Reshaping an antibody interface against a spore coat protein

The target is a spore coat protein from a Bacillota bacterium, possibly just one domain of it. The site is a helical surface that mixes charged, polar and hydrophobic side chains, and the binder is an antibody Fv.

Target sequence: MVQTQGLTPTESWFAHEQLSKEQLCLKKCGIYSNQIQDPQLKGSVQRLIDSCQRHVNALQGIVGQTNM

Starting design: VH: QVQLVQSGAEVKKPGSSVKVSCKASGGLPLAYRISWVRQAPGQGLEWMGWIYFGVDKINYAQKFQGRVIITADESSNTAYMELNSLKSEDTAVYYCAKELFIYDPDDEDSDTYIMDIWGQGTMVTVSS VL: DIVLTQTPLSLPVSLGDQASISCRSSQSLVDSSGNNYLHWYLQKPGQSPKLLIYKASNRASGVPDRFSGSGSGTDFTLKISRVEAEDLGVYFCSQNLDKTTFTFGAGTKLELK

Here is the predicted structure of the unmutated complex.
Amino acid sequence: MVQTQGLTPTESWFAHEQLSKEQLCLKKCGIYSNQIQDPQLKGSVQRLIDSCQRHVNALQGIVGQTNM
Amino acid sequence: QVQLVQSGAEVKKPGSSVKVSCKASGGLPLAYRISWVRQAPGQGLEWMGWIYFGVDKINYAQKFQGRVIITADESSNTAYMELNSLKSEDTAVYYCAKELFIYDPDDEDSDTYIMDIWGQGTMVTVSS
Amino acid sequence: DIVLTQTPLSLPVSLGDQASISCRSSQSLVDSSGNNYLHWYLQKPGQSPKLLIYKASNRASGVPDRFSGSGSGTDFTLKISRVEAEDLGVYFCSQNLDKTTFTFGAGTKLELK
Repeated sequence: MVQTQGLTPTESWFAHEQLSKEQLCLKKCGIYSNQIQDPQLKGSVQRLIDSCQRHVNALQGIVGQTNM
Repeated sequence: QVQLVQSGAEVKKPGSSVKVSCKASGGLPLAYRISWVRQAPGQGLEWMGWIYFGVDKINYAQKFQGRVIITADESSNTAYMELNSLKSEDTAVYYCAKELFIYDPDDEDSDTYIMDIWGQGTMVTVSS
Repeated sequence: DIVLTQTPLSLPVSLGDQASISCRSSQSLVDSSGNNYLHWYLQKPGQSPKLLIYKASNRASGVPDRFSGSGSGTDFTLKISRVEAEDLGVYFCSQNLDKTTFTFGAGTKLELK
């Protein structure tokens, strides 16, 4: 019997669900940023975009490692 | 391996427009930025703007605001740069570049973007 | 706007020489955590630019260890310990302190004497 190393089914589900939420965060922030005129709020949304990008990269790395 | 392939060289008349394509392929991140940078003959590099795939956000250098339109087809991972009202000084090689998001798990303030993969360049010549 | 001033603009060398290229910024490029948002690119003749050094001192993947970056704040240096023929070309510094916009120095041409 060959056993794969990596995430449990529950861990895999969580990682994919969280990744989907972070991608949605990126999409919403992009849309909102395009509509915002206030410089301080625009800056705050940009920092949130960067934070979501970092989370997507981290989760994508974890998900990509499940089959090795 | 990520690769960026640009459309071919163009010869244009003053007052016209040009649209250059940049197709990204390979192991692309789920969200990433494509920058456009131009270089006039014998001159330095000049950043024009970027488009953020997966975020649907665009940013332009102030010098090009109002003349450049950057768009994308996300389904084909293709970015486009359109430059309007061409003048002879717009003669340049136009590059696209994929930005790599650099982060440190222990220092989220250190996150940034760098241009790590460049397309082959597209020569645009504006002459009468 | 942040202006990057490179010196020299032309650097004639013999193969095997050590080379040193300076980039000075009109504003500090270091954040409160000590990160410097200054990067170096090489454009070989007839080629696209290629990333060499990011965040002042980190070599990009595949870049030989004869390349080193140093400096902080407003003054940065790229050094090549022993110049090889493949190192000839134009070196650009670049900054993105605000993480959204980029500027480039005018370039330093590394060429044979």

Binder residues are labelled HC (heavy chain) or LC (light chain), unlabelled residues belong to the target, and numbering runs sequentially along each chain. At the start, HC does most of the touching: CDR-H1 lies near Q23 and Q60, CDR-H2 near L26 and I49, and CDR-H3 over D50 to N57. Each mutant is made from the running best and compared with it. All structures and outcomes here come from a computer model, so they are plausible forecasts that no experiment has checked.

1. Q: What does HC V55I do in CDR-H2? A: It ranks worse, and the starting design stays the running best. Valine rests against L26, while the longer isoleucine also reaches K27 and G30. Meanwhile, framework residue HC E74 loses its salt bridge with K27. The extra methyl group may crowd this part of the helix, so touching more of the target need not mean fitting it better.

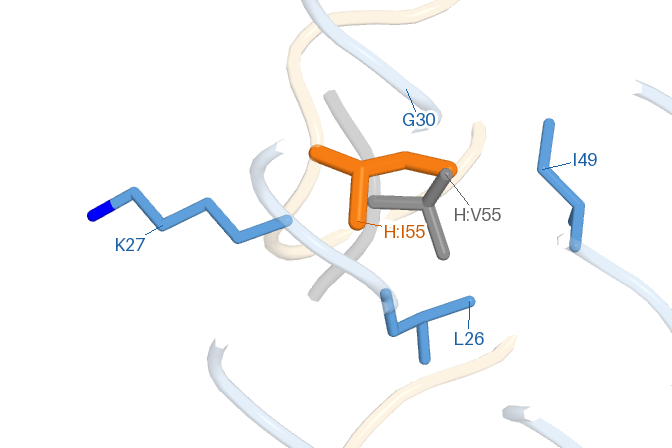
HC V55I beside target L26, K27, G30 and I49, with the old side chain in gray, the new one in orange and target residues in blue. These views use one predicted model apiece and draw its polar contacts as dashes; the discussion ignores those that don't recur across predictions.

2. Q: How does HC Y113F, in CDR-H3, compare? A: It ranks about the same and is not kept. Tyrosine lies against D50 and hydrogen-bonds to it. Phenylalanine, lacking the hydroxyl, makes no lasting contact with the target. The bond seems to add little, perhaps because water can satisfy D50 just as well.

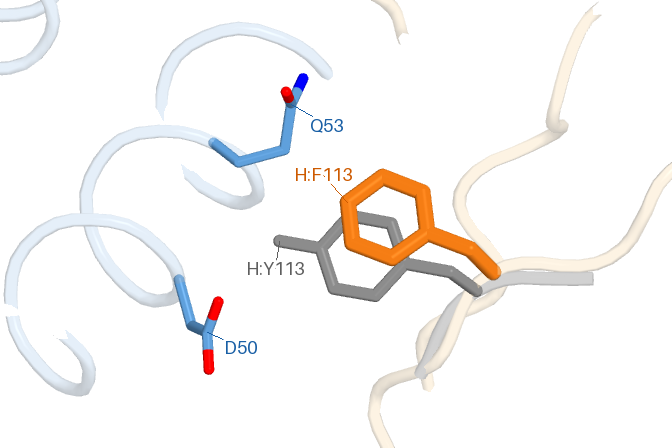
HC Y113F with target D50 and Q53.

3. Q: What happens with HC L30F in CDR-H1? A: The mutation is predicted to improve binding and joins the running best. Leucine touches L19, Q23, V56 and Q60, with a backbone hydrogen bond to Q60. Phenylalanine settles instead on Q23, L26 and K27, where L26 and the carbon stems of its neighbours probably make a good bed for a flat ring. The salt bridge from HC E74 to K27 disappears here too, so a design can advance without it.

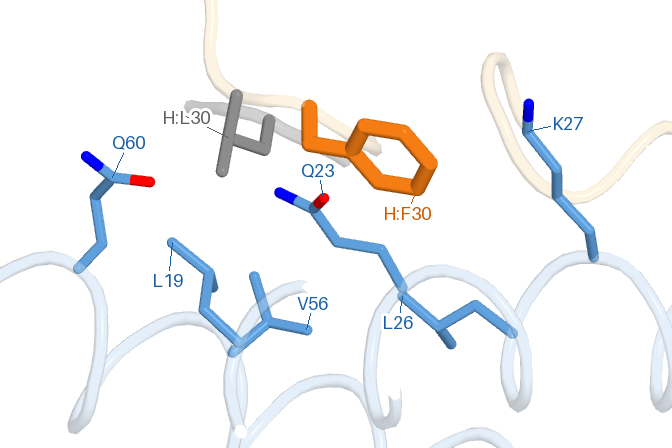
HC L30F among target L19, Q23, L26, K27, V56 and Q60.

4. Q: And HC F30D, at the same position? A: This is a predicted loss, so phenylalanine stays. Aspartate trades the ring's packing on Q23, L26 and K27 for hydrogen bonds to Q23 and Q60, and HC D56 picks up a salt bridge with K27. These polar contacts apparently cannot repay the loss of nonpolar cover.

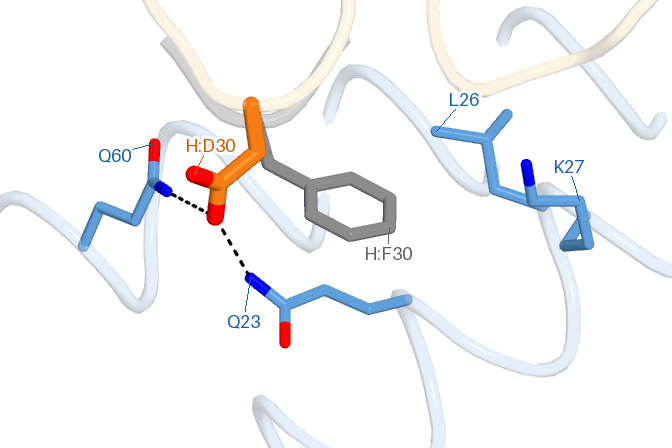
HC F30D with target Q23, L26, K27 and Q60.

5. Q: Where does HC K57V, in CDR-H2, leave the design? A: It ranks better and is carried forward. Lysine hydrogen-bonds to S33, whereas valine sits against G30. Glycine has no side chain, so it leaves a flat spot on a helix that a compact hydrophobic group can approach closely. HC V55 also gains packing with I49, and HC D111 with R54, which suggests that the whole interface seats more snugly.

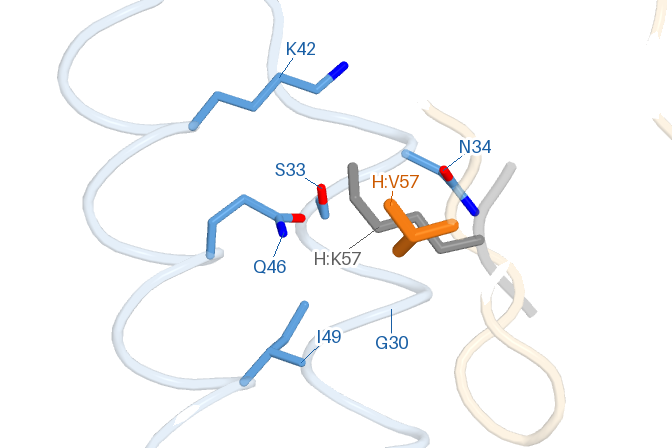
HC K57V near target G30, S33, N34 and I49.

6. Q: What comes of HC F101N in CDR-H3? A: It ranks far worse and is dropped. Phenylalanine lies across Q53 and R54; asparagine touches and hydrogen-bonds to R54 but lets go of Q53. The binder shifts on the target, bringing HC D111 close to the like-charged D50. HC V55 comes off L26, HC V57 off G30 and HC Y103 off N57. Such widespread changes suggest that the ring helps position the entire Fv.

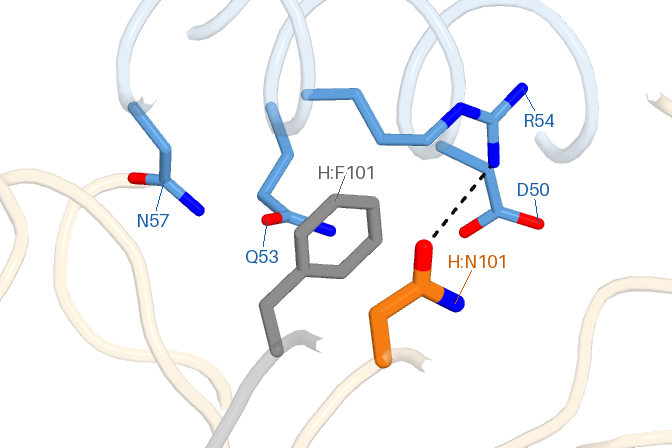
HC F101N with target D50, Q53, R54 and N57.

7. Q: What is the effect of HC D111Q, further along CDR-H3? A: It is predicted to impair binding, and aspartate is retained. Glutamine packs against D50 and R54, but replaces the salt bridge to R54 with a neutral hydrogen bond. HC Y103 also leaves N57 and A58, and the HC D104 backbone loses its bond to R54. The negative charge probably holds the arginine where the rest of the loop can engage it.

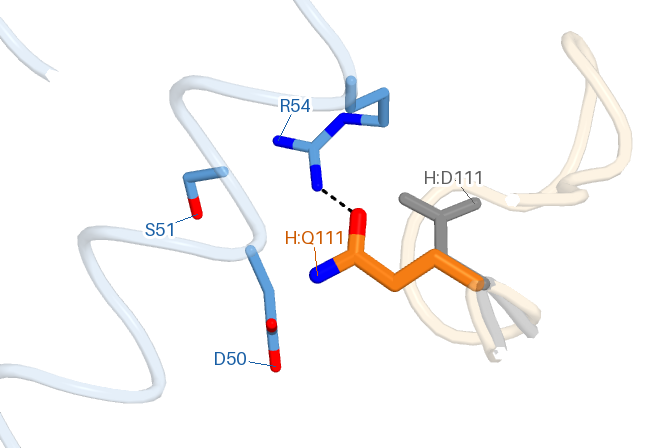
HC D111Q next to target D50, S51 and R54.

8. Q: How does HC D107E fare in the same loop? A: The ranking is essentially unchanged, and so is the running best. Aspartate only grazes R54, while the glutamate version makes a backbone hydrogen bond to it. The charge is the same and the new bond does not use the side chain, which may be why its length matters so little.

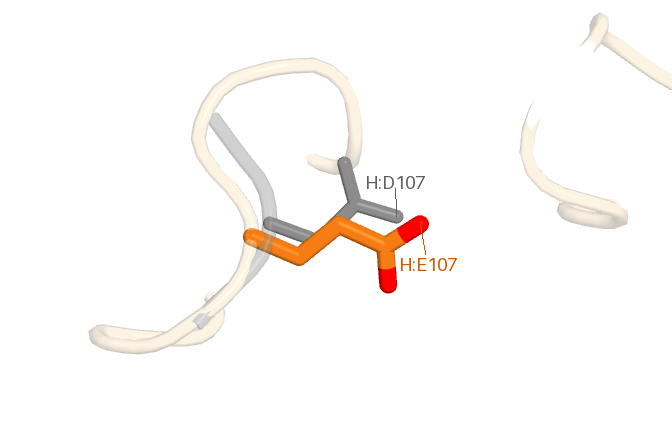
HC D107E, with no target residue near enough to be drawn.

9. Q: What about HC F101W? A: The predicted loss is large, and the mutant is set aside. Phenylalanine packs against Q53 and R54, but with tryptophan the model cannot place the binder with confidence. There are no reliable new contacts to interpret, though the double ring may simply be too bulky for the space.

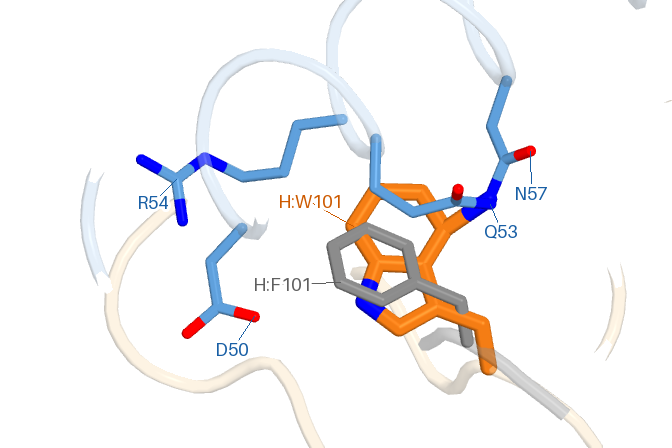
HC F101W with target D50, Q53, R54 and N57.

10. Q: What does HC Y52R bring to CDR-H2? A: It ranks far worse, so tyrosine remains. Like tyrosine, arginine touches I49 and hydrogen-bonds to Q53, and it adds a salt bridge with D50. Its surroundings rearrange, however. HC F30 gains contacts with Q53 and V56, HC V55 leaves I49 and meets K27, HC Y103 leaves A58, and HC P105 loses a backbone bond to R54. A rigid ring may support this arrangement in a way that a flexible, charged chain cannot.

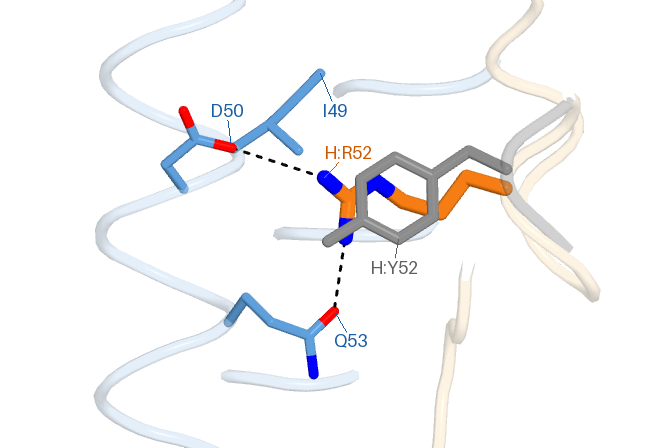
HC Y52R beside target I49, D50 and Q53.

11. Q: How does the design respond to HC G54Y in CDR-H2? A: There is no clear predicted gain or loss, and glycine stays. Glycine just brushes K27. Tyrosine covers Q23, L26 and K27, hydrogen-bonds to the backbone of Q23, and bonds to K27 through its own backbone. But HC F30 comes away from L26 and K27. The two rings seem to compete for one patch, making this an even swap.

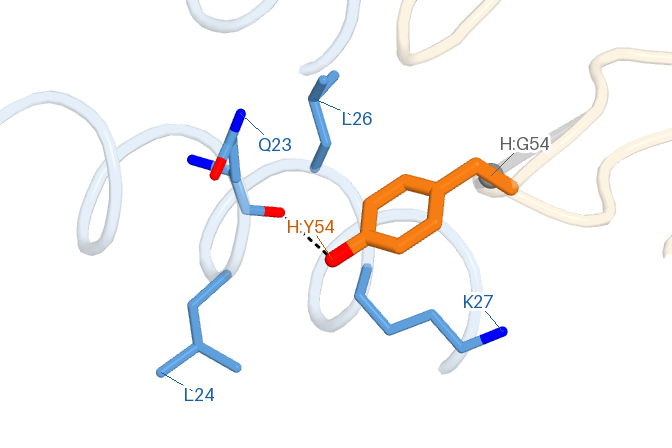
HC G54Y with target Q23, L24, L26 and K27.

12. Q: What does LC K99N do in CDR-L3? A: It ranks level with the running best and is not adopted. Lysine and asparagine both make only glancing contact with D50. The lysine is probably too loosely engaged with that acid for its positive charge to count for much.

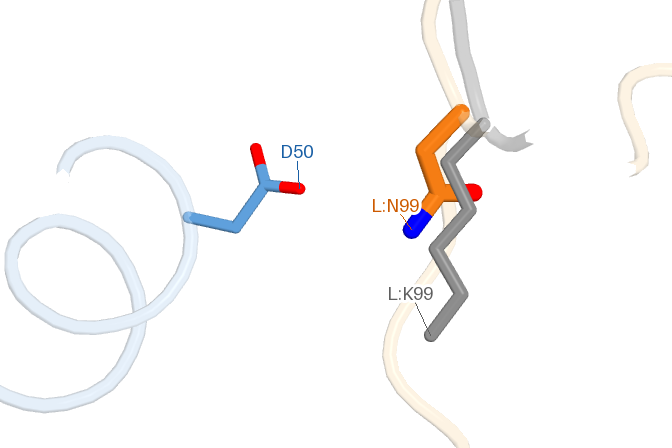
LC K99N near target D50.

13. Q: What follows from HC D104E in CDR-H3? A: Predicted binding holds about steady, and aspartate is kept. Both residues hydrogen-bond to R54 through the backbone, which a longer side chain need not disturb. HC Y103 gains a hydrogen bond to the backbone of A58, with no evident benefit.

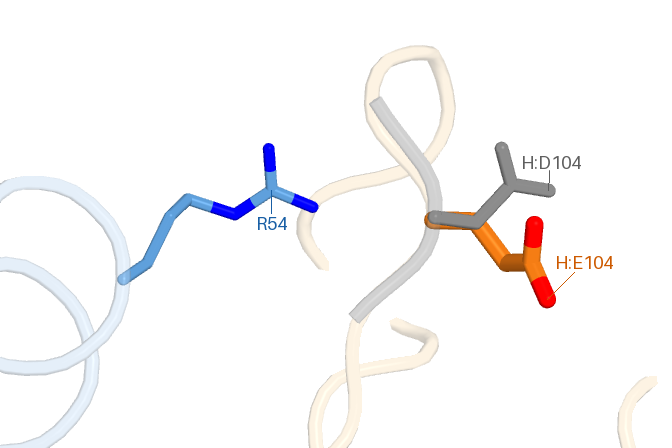
HC D104E with target R54.

14. Q: How does LC T100D play out in CDR-L3? A: It is a predicted gain and becomes part of the running best. Threonine, which touches Q46 in the starting design, has no persistent target contact by this stage. Aspartate forms a salt bridge with R47, while LC K99 comes to rest against R47 and HC F101 extends onto D50. The charge pair likely gives LC a foothold, at a position with little to give up.

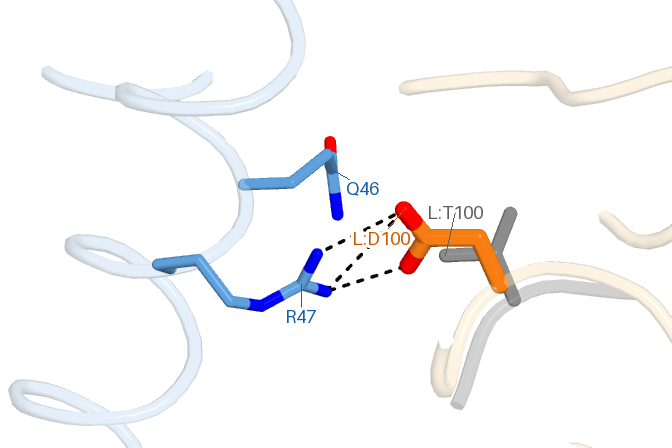
LC T100D beside target Q46 and R47.

15. Q: What happens with HC A31P in CDR-H1? A: It ranks far worse and is discarded. Alanine lightly touches L26 and Q53. Proline presses on L26, HC P29 meets T66 and HC D56 forms a salt bridge with K27, but HC F30 loses its hold on L26 and K27. Proline restricts the backbone, and it may bend the loop so that the neighbouring ring no longer fits.

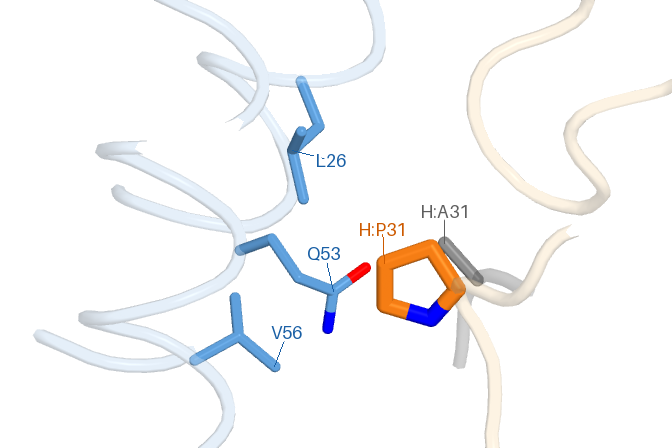
HC A31P with target L26, Q53 and V56.

16. Q: Where does HC F101Y land? A: It is predicted to impair binding severely, so phenylalanine stays. Tyrosine keeps the packing on D50, Q53 and R54 and adds a hydrogen bond to the backbone of D50. Yet HC D111 ends up near the like-charged D50, HC Y103 leaves N57, and HC D104 loses its backbone bond to R54. Making room for a single hydroxyl appears to push the loop out of place.

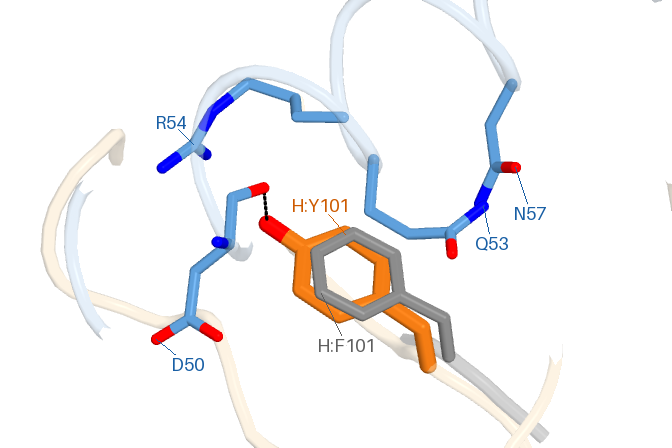
HC F101Y against target D50, Q53, R54 and N57.

17. Q: And HC F101I? A: It ranks worse, leaving the running best as it is. Where phenylalanine spans D50, Q53 and R54, isoleucine reaches only Q53, and HC Y113 stops packing on D50. The setback is smaller than with asparagine, tryptophan or tyrosine. Together, these variants suggest a closely fitted space that favors a wholly nonpolar side chain and that phenylalanine fills best.

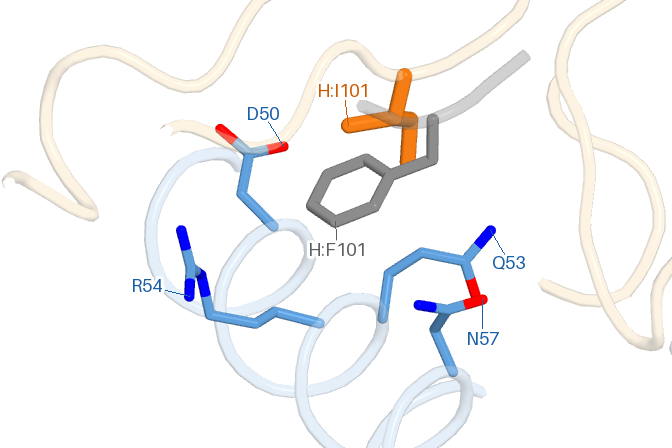
HC F101I with target D50, Q53, R54 and N57.

18. Q: What does HC G54N change? A: The ranking stays about where it is, and the mutation is not taken up. Asparagine turns glycine's faint touch on K27 into a hydrogen bond, which probably just replaces one with water. As with tyrosine, the position accepts a side chain without profiting from it.

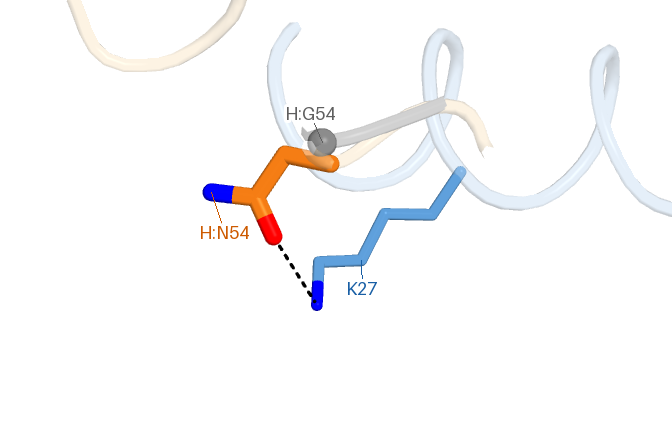
HC G54N beside target K27.

The best design overall carries HC L30F + HC K57V + LC T100D. It ranks far better than the start, and its interface is predicted with confidence.

Final design: VH: QVQLVQSGAEVKKPGSSVKVSCKASGGLPFAYRISWVRQAPGQGLEWMGWIYFGVDVINYAQKFQGRVIITADESSNTAYMELNSLKSEDTAVYYCAKELFIYDPDDEDSDTYIMDIWGQGTMVTVSS VL: DIVLTQTPLSLPVSLGDQASISCRSSQSLVDSSGNNYLHWYLQKPGQSPKLLIYKASNRASGVPDRFSGSGSGTDFTLKISRVEAEDLGVYFCSQNLDKDTFTFGAGTKLELK

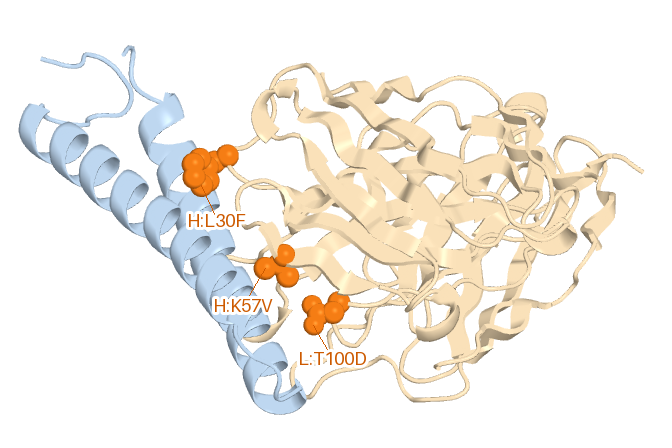
The final complex, with the target in pale blue, the binder in pale orange and the side chains that differ from the start as orange spheres.

So what does this target want from a binder? The predictions favor fitted, largely nonpolar side chains on its helices: phenylalanine at HC 30 over Q23, L26 and K27, valine at HC 55 against L26 and I49, and valine at HC 57 against G30. Tyrosine at HC 52 covers I49 and bonds to Q53. Phenylalanine at HC 101, spanning D50, Q53 and R54, beats every replacement tried. For the target's arginines, the predictions favor acidic partners, with aspartate at HC 111 for R54 and at LC 100 for R47.

HC 54, HC 104, HC 107, HC 113 and LC 99 tolerate the changes tried but gain nothing from them. The model argues against proline at HC 31, aspartate at HC 30, arginine at HC 52, extra bulk at HC 55, and neutralizing HC D111 or letting it drift toward D50. More generally, it disfavors buying a new hydrogen bond or salt bridge at the cost of a well-seated ring.